Design review: a minibinder against Kallipyga GreA

The binder covers a patch of the transcription elongation factor GreA from Kallipyga where strands, loops and the start of a helix meet. Leucines, isoleucines and prolines give this surface a nonpolar middle, with acidic side chains along one edge.

Target sequence: MEQQKNIITRQGYEELKNKLNYLKTVERPKVTEKIKVARGFGDLSENAEYDAAKEEQSKLEGEIQEIESILERSEIFDKDPATSTGEITLGSEVVVLDKEFDEELTLTIKGVTEANPRSNIISLESPLGKALLGHREGETVLVEAPVGKIEYQILKVIS

Starting binder: QYSEEEREAYYFLLFAMPDPEEKMRRVENGEPVPFIESEEERKKFREINRKLLKKFKEKEKKQ

Here is the predicted structure of the unmutated complex.
Amino acid sequence: MEQQKNIITRQGYEELKNKLNYLKTVERPKVTEKIKVARGFGDLSENAEYDAAKEEQSKLEGEIQEIESILERSEIFDKDPATSTGEITLGSEVVVLDKEFDEELTLTIKGVTEANPRSNIISLESPLGKALLGHREGETVLVEAPVGKIEYQILKVIS
Amino acid sequence: QYSEEEREAYYFLLFAMPDPEEKMRRVENGEPVPFIESEEERKKFREINRKLLKKFKEKEKKQ
């Protein structure tokens, strides 16, 4: 278990903290009340309702533990807007041209736990994210991916 | 030419997870991968991914 740091934006960190707080202060009491009510039915003879509530509790506590683990190993990387150099970093939004499909894409580079390929939020550790980090508008980079080497041109670094 | 599904799989391979080779291995073995939510989607992605990689390999040889 090897602990790798979770490099994350401040926004992503705050979102996880807010979700953890919501789970602990809203969902956990709700589940606890469901279990209490299920017991009150003269009790364990209403097994399905009690069993469902206990299952819900188990899933909730697992989610809480997972988020706590991520937060514990998180390191926040904050981009300083006042010293922006146009260099692609964690948190950058960029417009690129995929040379294989001749297609413009607008991408946001974030941490592994923040990535969502369907929303064009790529991990800094993905093949494309690795290739883009540290480069600037106007550069062409070579992305090493499972399909082979793909050329990407950086058209604009928005932020 | 590439189907829309093959294009989507192509971008998935470039955008996703810190270990794209591990993701490909998981797809080929029918194992769960991030960002694919259903068993039907995993099965479909596995087939599309195989076709896509074959096309890229053939394209490299002819170019």

Binder helix 1 lays Y10, Y11, L14 and F15 across the patch. A binder loop sets F35 against target P117, and helix 3 reaches target E100 and V147. The binder has 63 residues, so all higher numbers belong to the target. Every structure is computed, and every effect comes from comparing predicted interfaces rather than from measurement. Each mutant is made from the parent, meaning the best design so far.

1. Due to L14->V + F35->G, the predicted interaction is undermined. In the parent, L14 rests against target A145 and Y152 and shares a backbone hydrogen bond with L128, while F35 covers P117. The mutant cannot be placed reliably on the target. Both mutations remove nonpolar bulk, a plausible cause, but their effects cannot be separated.

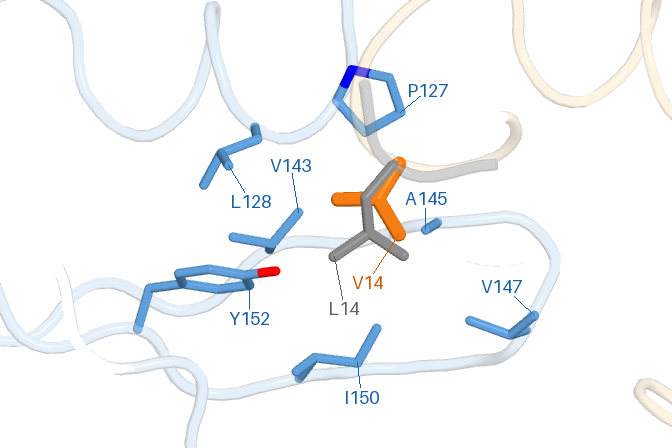
L14->V near target L128, A145 and Y152, with the old side chain gray, the new one orange and target residues blue. Each close-up shows one of several predicted models, with close polar atoms joined by dashes; only those that persist from model to model count as bonds in the text.

2. Once Y11->R + F15->I is made, the modelled interaction is weakened. Y11 in the parent hydrogen-bonds to target E103 and lies along D98, F101 and L105. One helical turn away, F15 sits among target L105, L107, P117, I122 and L128. With both rings gone, no dependable binding geometry emerges, so there are no new contacts to explain the loss.

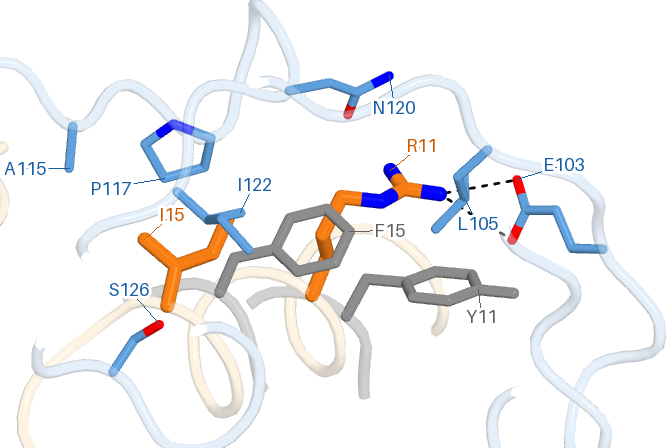
Y11->R + F15->I beside target E103, L105, P117 and I122.

3. Carrying F56->L, the binder is predicted to bind worse than the parent. F56, on helix 3, leans on target E100 and V147, whereas the mutant's placement is uncertain. Leucine is also nonpolar, so the loss suggests that this site needs the reach or flat face of the ring.

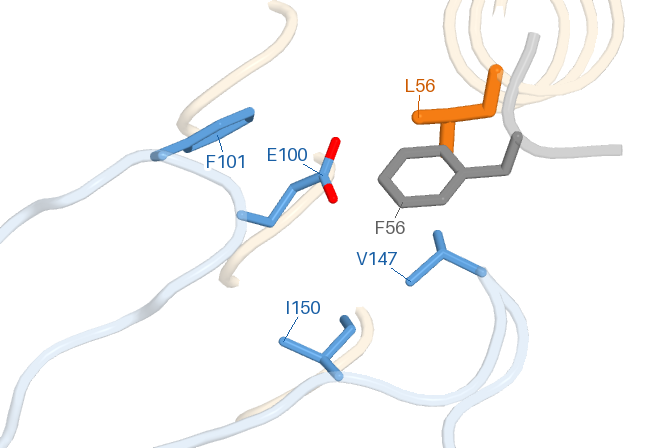
F56->L beside target E100, F101, V147 and I150.

4. It would seem that Y2->F + R7->F leaves predicted affinity higher. Position 2, in the opening loop, stays against target F101. Position 7, on helix 1, trades its salt bridge with E103 for ring contacts with D98, F101, E103 and L105. The binder shifts, bringing Y11 to target L107 and I122 and drawing Y10 away from E100, V147 and I150. Broader nonpolar contact may help, though neither mutation is isolated. This mutant becomes the parent.

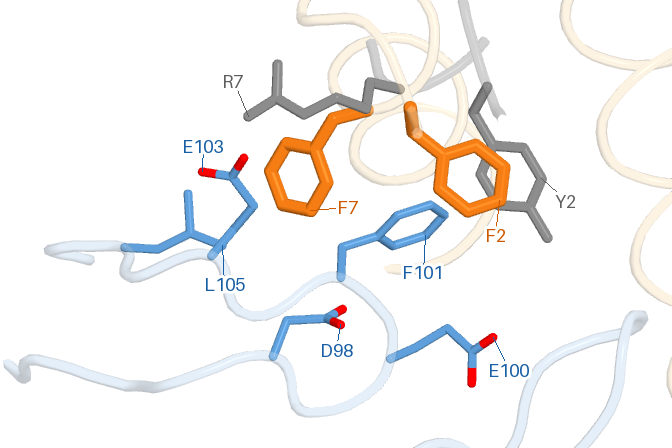
Y2->F + R7->F near target D98, F101, E103 and L105.

5. If F7->R + K23->Y is applied, binding is expected to go up. R7 recovers its salt bridge with target E103, and the binder shifts again, returning Y10 to E100, V147 and I150. Position 23, on helix 2, makes no lasting contact as either residue. Since the interface largely undoes the previous changes, the contacts do not explain the gain. The new parent carries F2 and Y23, with R7 restored.

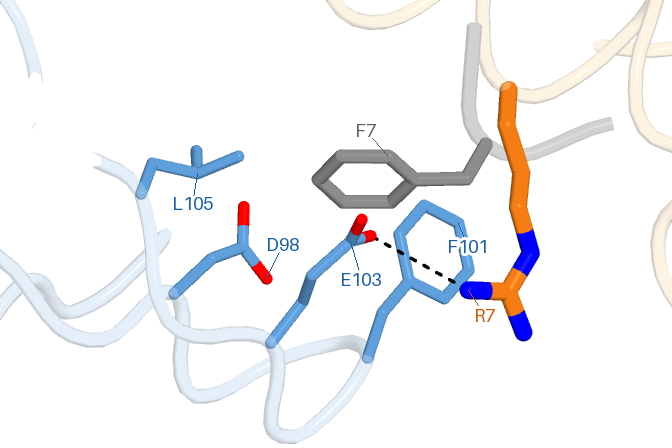
F7->R near target D98, F101, E103 and L105.

6. Y10->R on the binder: predicted binding is far down against the parent. Y10 hydrogen-bonds to target D98 and touches E100, F101, V147 and I150. Arginine keeps F101 and forms salt bridges with D98 and E103, but gives up the other contacts, and neighbouring Y11 loses its hydrogen bond to E103. The new charge pairs apparently fail to repay this disruption.

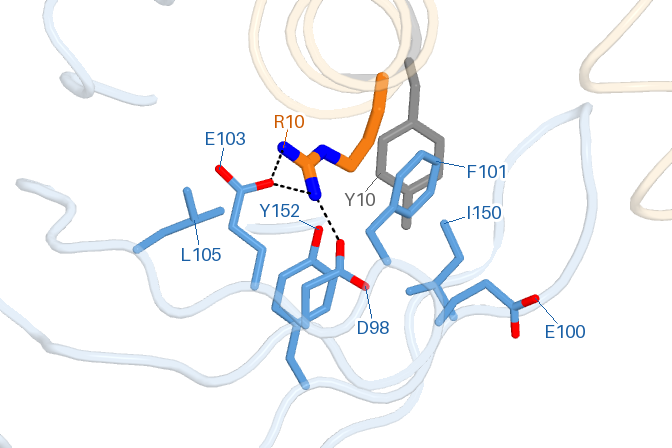
Y10->R among target D98, F101, E103 and I150.

7. Due to P18->R + F56->N, the computed interaction is severely undermined. R18, in the loop after helix 1, gains a salt bridge with target E125 but loses proline's contact with V112. N56 stays by V147 and hydrogen-bonds to the P146 backbone while leaving E100. Binder Y10 also loses target D98. Removing the ring at 56 is a likely contributor, given mutant 3.

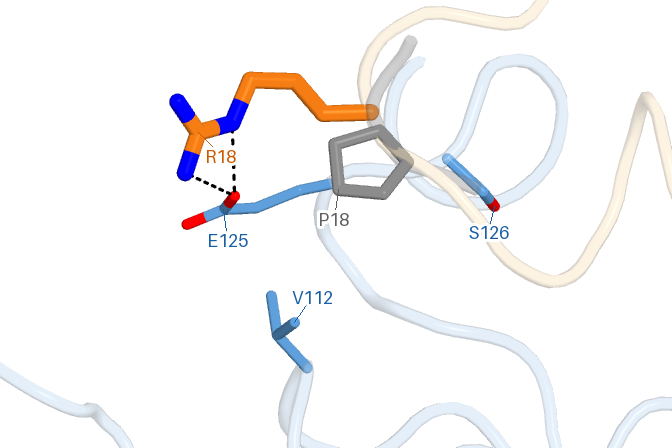
P18->R beside target V112, E125 and S126.

8. Once L14->G + P20->A is made, the predicted interaction is greatly weakened. Glycine only grazes target P127, A145 and P146, without leucine's contact with Y152 or its backbone hydrogen bonds to S126 and L128. A20, on helix 2, still meets P127 and P146. That points toward position 14, where glycine may both leave a gap and loosen the helix.

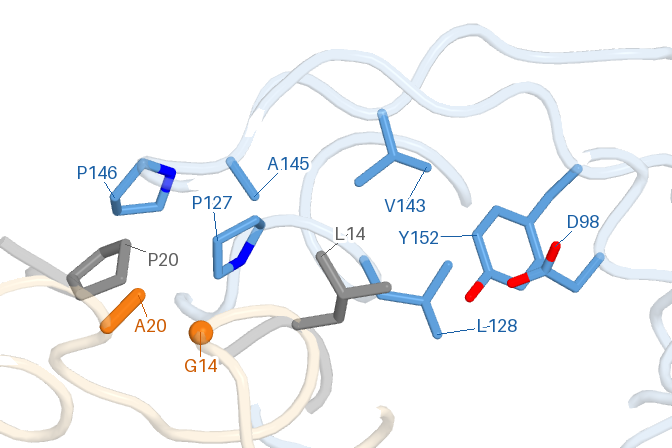
L14->G + P20->A near target P127, L128, P146 and Y152.

9. Carrying F15->V, the binder is predicted to bind better than the parent. Valine retains target P117, I122 and L128, but gives up L105, L107 and backbone hydrogen bonds to S123 and S126. Binder Y11 drops its bond to E103, settles against L107 and P117, and hydrogen-bonds to the P117 backbone. The smaller residue seems to make room for its neighbour. V15 is carried forward.

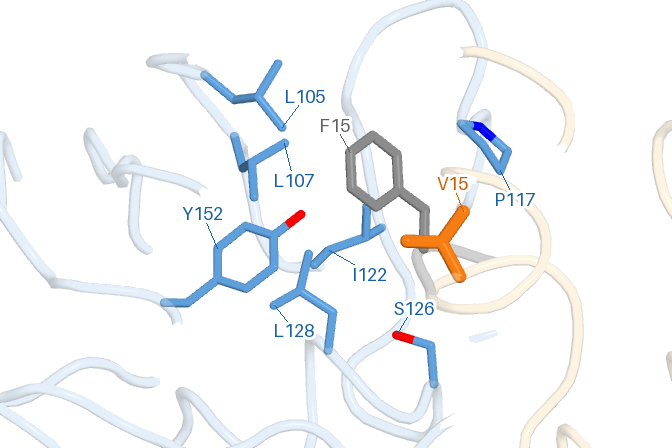
F15->V among target L107, P117, I122 and L128.

10. It would seem that F2->Y + V15->F leaves modelled affinity lower. Either ring at position 2 touches target F101. The restored F15 reclaims L107, and binder Y11 retreats from L107 and P117 to E103. This reversal supports the idea that positions 11 and 15 compete for space, although the added hydroxyl at position 2 may also matter.

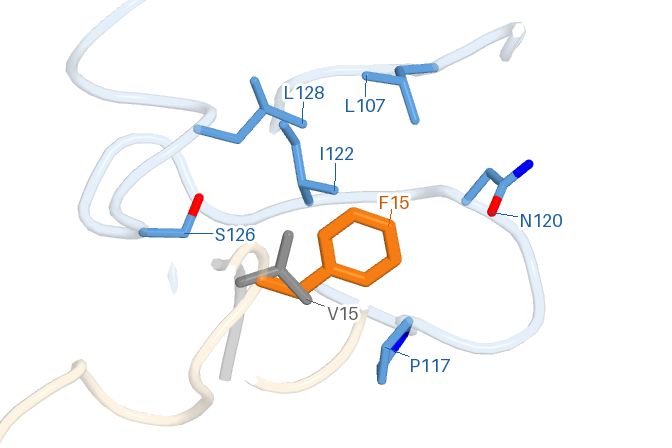
V15->F among target L107, P117, I122 and L128.

11. If Y11->R + P20->A is applied, binding is expected to stay about flat, and the parent is kept. R11 exchanges tyrosine's contacts with target L107, P117 and N120 for a salt bridge with E103, which may compensate. A20 holds P146 but loses P127. Arginine at 11 is thus tolerated in this setting, so it need not be the cause of the loss in mutant 2.

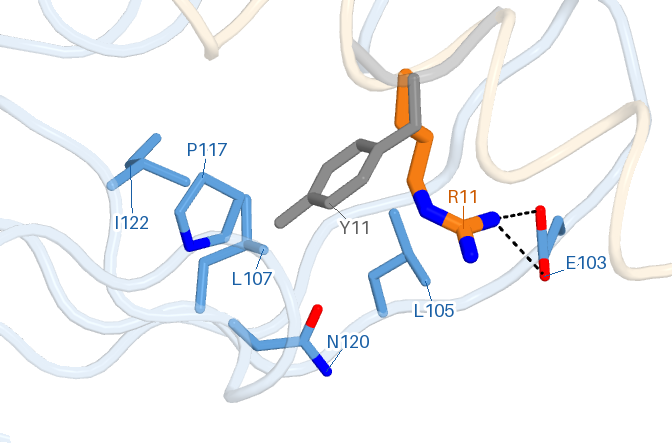
Y11->R near target E103, L107, P117 and N120.

12. L14->Q on the binder: computed binding falls far below the parent's. Glutamine preserves the backbone bond to target L128 and the contact with Y152, and even adds a hydrogen bond to Y152 and a contact with I150. The contacts alone would not suggest a loss. Probably the amide pays more to shed water in this nonpolar pocket than it recovers.

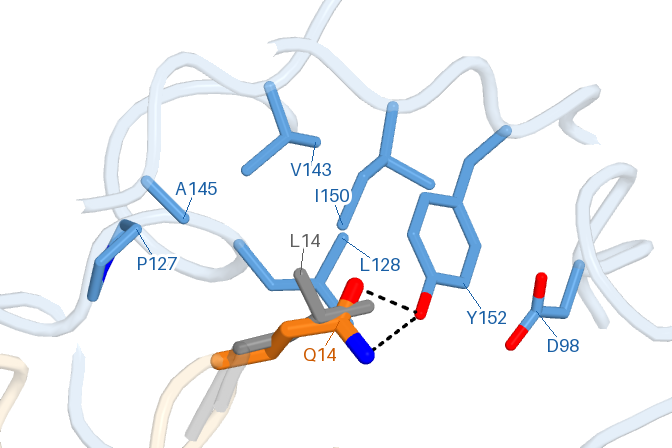
L14->Q among target L128, A145, I150 and Y152.

13. Due to F2->L + L14->F, the predicted interaction is badly undermined. L2 still touches target F101. F14, however, lies against V147, having lost both Y152 and the backbone bond to L128, and binder V15 comes off P117. The ring may be too large for the space leucine fills, though a cost at position 2 cannot be excluded.

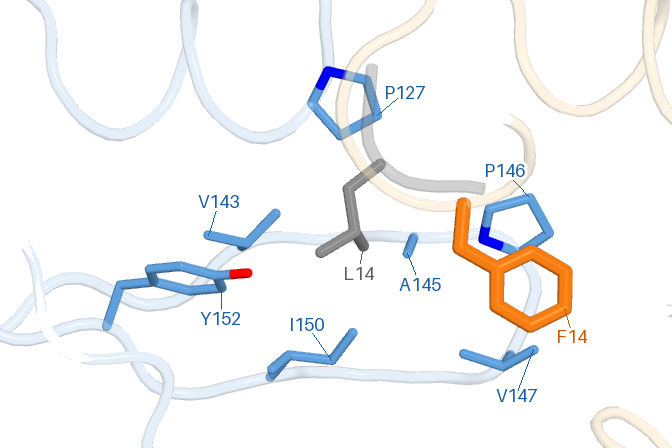
L14->F near target A145, V147, I150 and Y152.

14. Once E21->V + F35->Q is made, the modelled interaction is much weaker. In the parent, E21 on helix 2 touches target P146, while F35 covers A115 and P117 and makes a backbone hydrogen bond to R118. Neither replacement keeps a persistent hold on the target, so either could account for the drop.

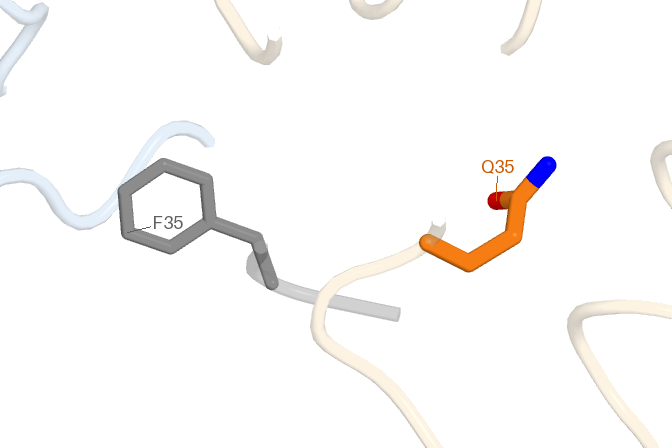
F35->Q, with the old binder overlaid on the new pose and no target residue near enough to draw.

15. Carrying E37->K, the binder is predicted to bind much like the parent, which is retained. This loop position has no sustained contact with the target before or after the charge reversal, which probably explains the lack of effect.

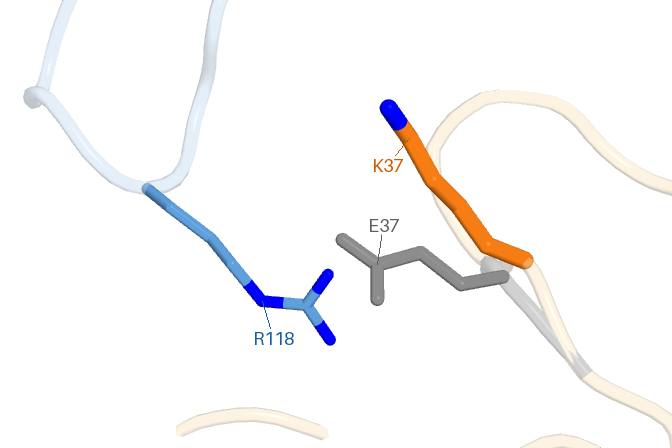
E37->K with target R118.

16. It would seem that P18->E + F35->W leaves predicted affinity about where it was. Tryptophan keeps target A115, P117 and the backbone bond to R118, and adds N116. E18 remains against E125 despite their like charges. Both mutations may be harmless, or a gain may cancel a loss. Neither is carried forward.

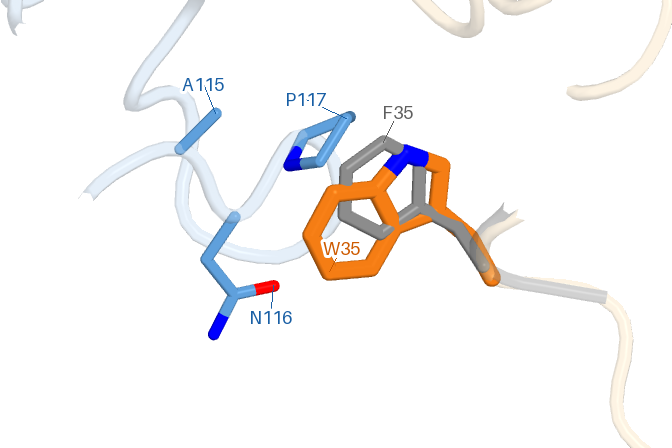
F35->W against target A115, N116 and P117.

17. If Y10->E is applied, binding is expected to stay roughly level, so the parent stands. Glutamate loses the hydrogen bond to target D98 and places a like charge beside it, yet still touches F101 and I150. A ring is evidently optional here. Arginine lost I150 in an earlier parent, so keeping that contact may matter more than matching charge.

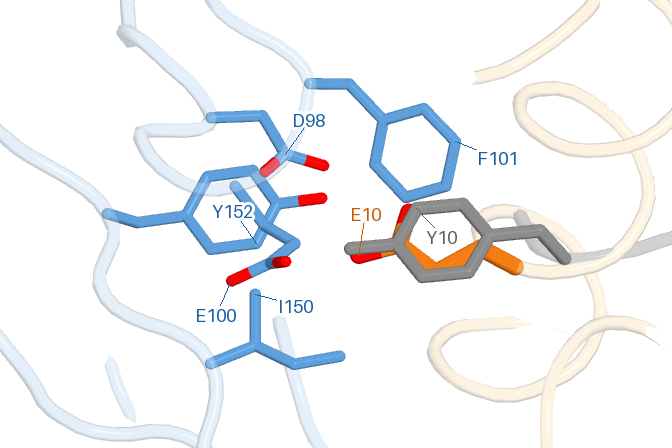
Y10->E beside target D98, F101 and I150.

18. E41->D on the binder: predicted binding is essentially flat, and the parent is unchanged. E41, on helix 3, forms a salt bridge with target R118 that the shorter aspartate does not maintain. The pair appears to contribute little, as is common for salt bridges exposed to water.

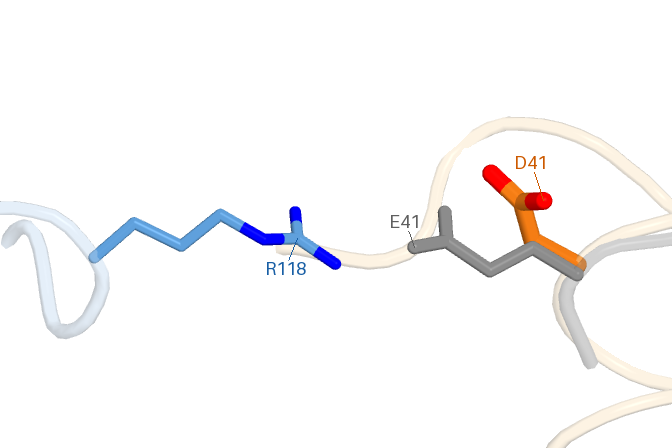
E41->D with target R118.

19. Due to Y11->I + P18->T, the computed interaction is sharply weakened. Isoleucine touches target L105 and P117, but loses L107 and cannot make tyrosine's hydrogen bonds to N120 and the P117 backbone. Binder Y10 also leaves F101 and I150, while T18 stays against E125. A short, branched residue may fit position 11 poorly, though losing proline's rigidity could add to the cost.

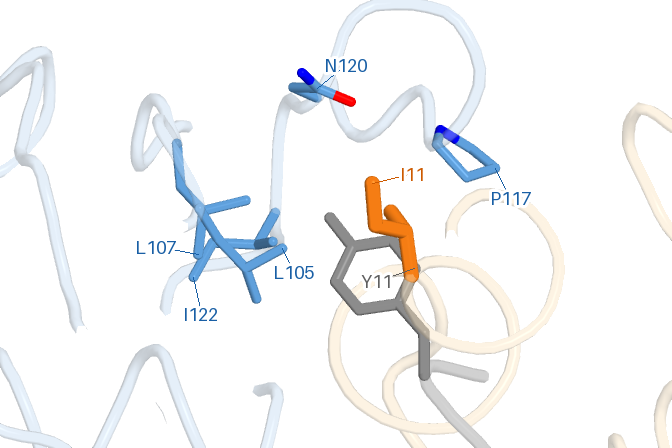
Y11->I near target L105, L107, P117 and N120.

The best design overall is mutant 9, which carries Y2->F + F15->V + K23->Y and is predicted to bind far better than the starting binder, with a confidently modelled interface.

Final binder: QFSEEEREAYYFLLVAMPDPEEYMRRVENGEPVPFIESEEERKKFREINRKLLKKFKEKEKKQ

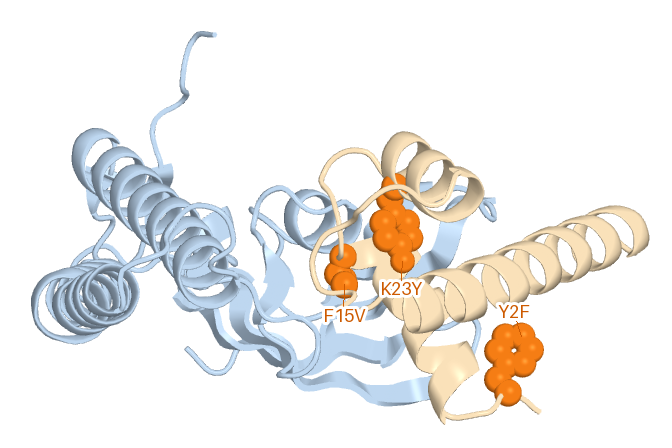
The final complex, with the target pale blue, the binder pale orange and the side chains that differ from the start as orange spheres.

The predictions favor a binder whose first helix fits closely into the nonpolar middle of this surface. Position 14 wants leucine, seated against target Y152 with its backbone bonded to L128. Every mutant with a smaller, larger or polar residue there fares worse, although only glutamine is tested alone. Position 15 favors valine over phenylalanine against P117, I122 and L128, apparently because it lets binder Y11 reach L107 and P117. Position 11 seems to suit a long side chain with a polar tip, either tyrosine or, alongside V15, arginine. Position 10 accepts tyrosine or glutamate against F101 and I150.

Around that core, the predictions favor phenylalanine at 56 against target V147 and, on evidence from paired mutations, an aromatic ring at 35 over P117. Binder F2 and Y23 are worth keeping, though their separate contributions are unknown, while positions 37 and 41 tolerate the changes tried. The things to avoid are arginine at 10, polarity at 14, and loss of the rings at 35 and 56. An added salt bridge or hydrogen bond is no assurance of better predicted binding, especially where it costs nonpolar fit.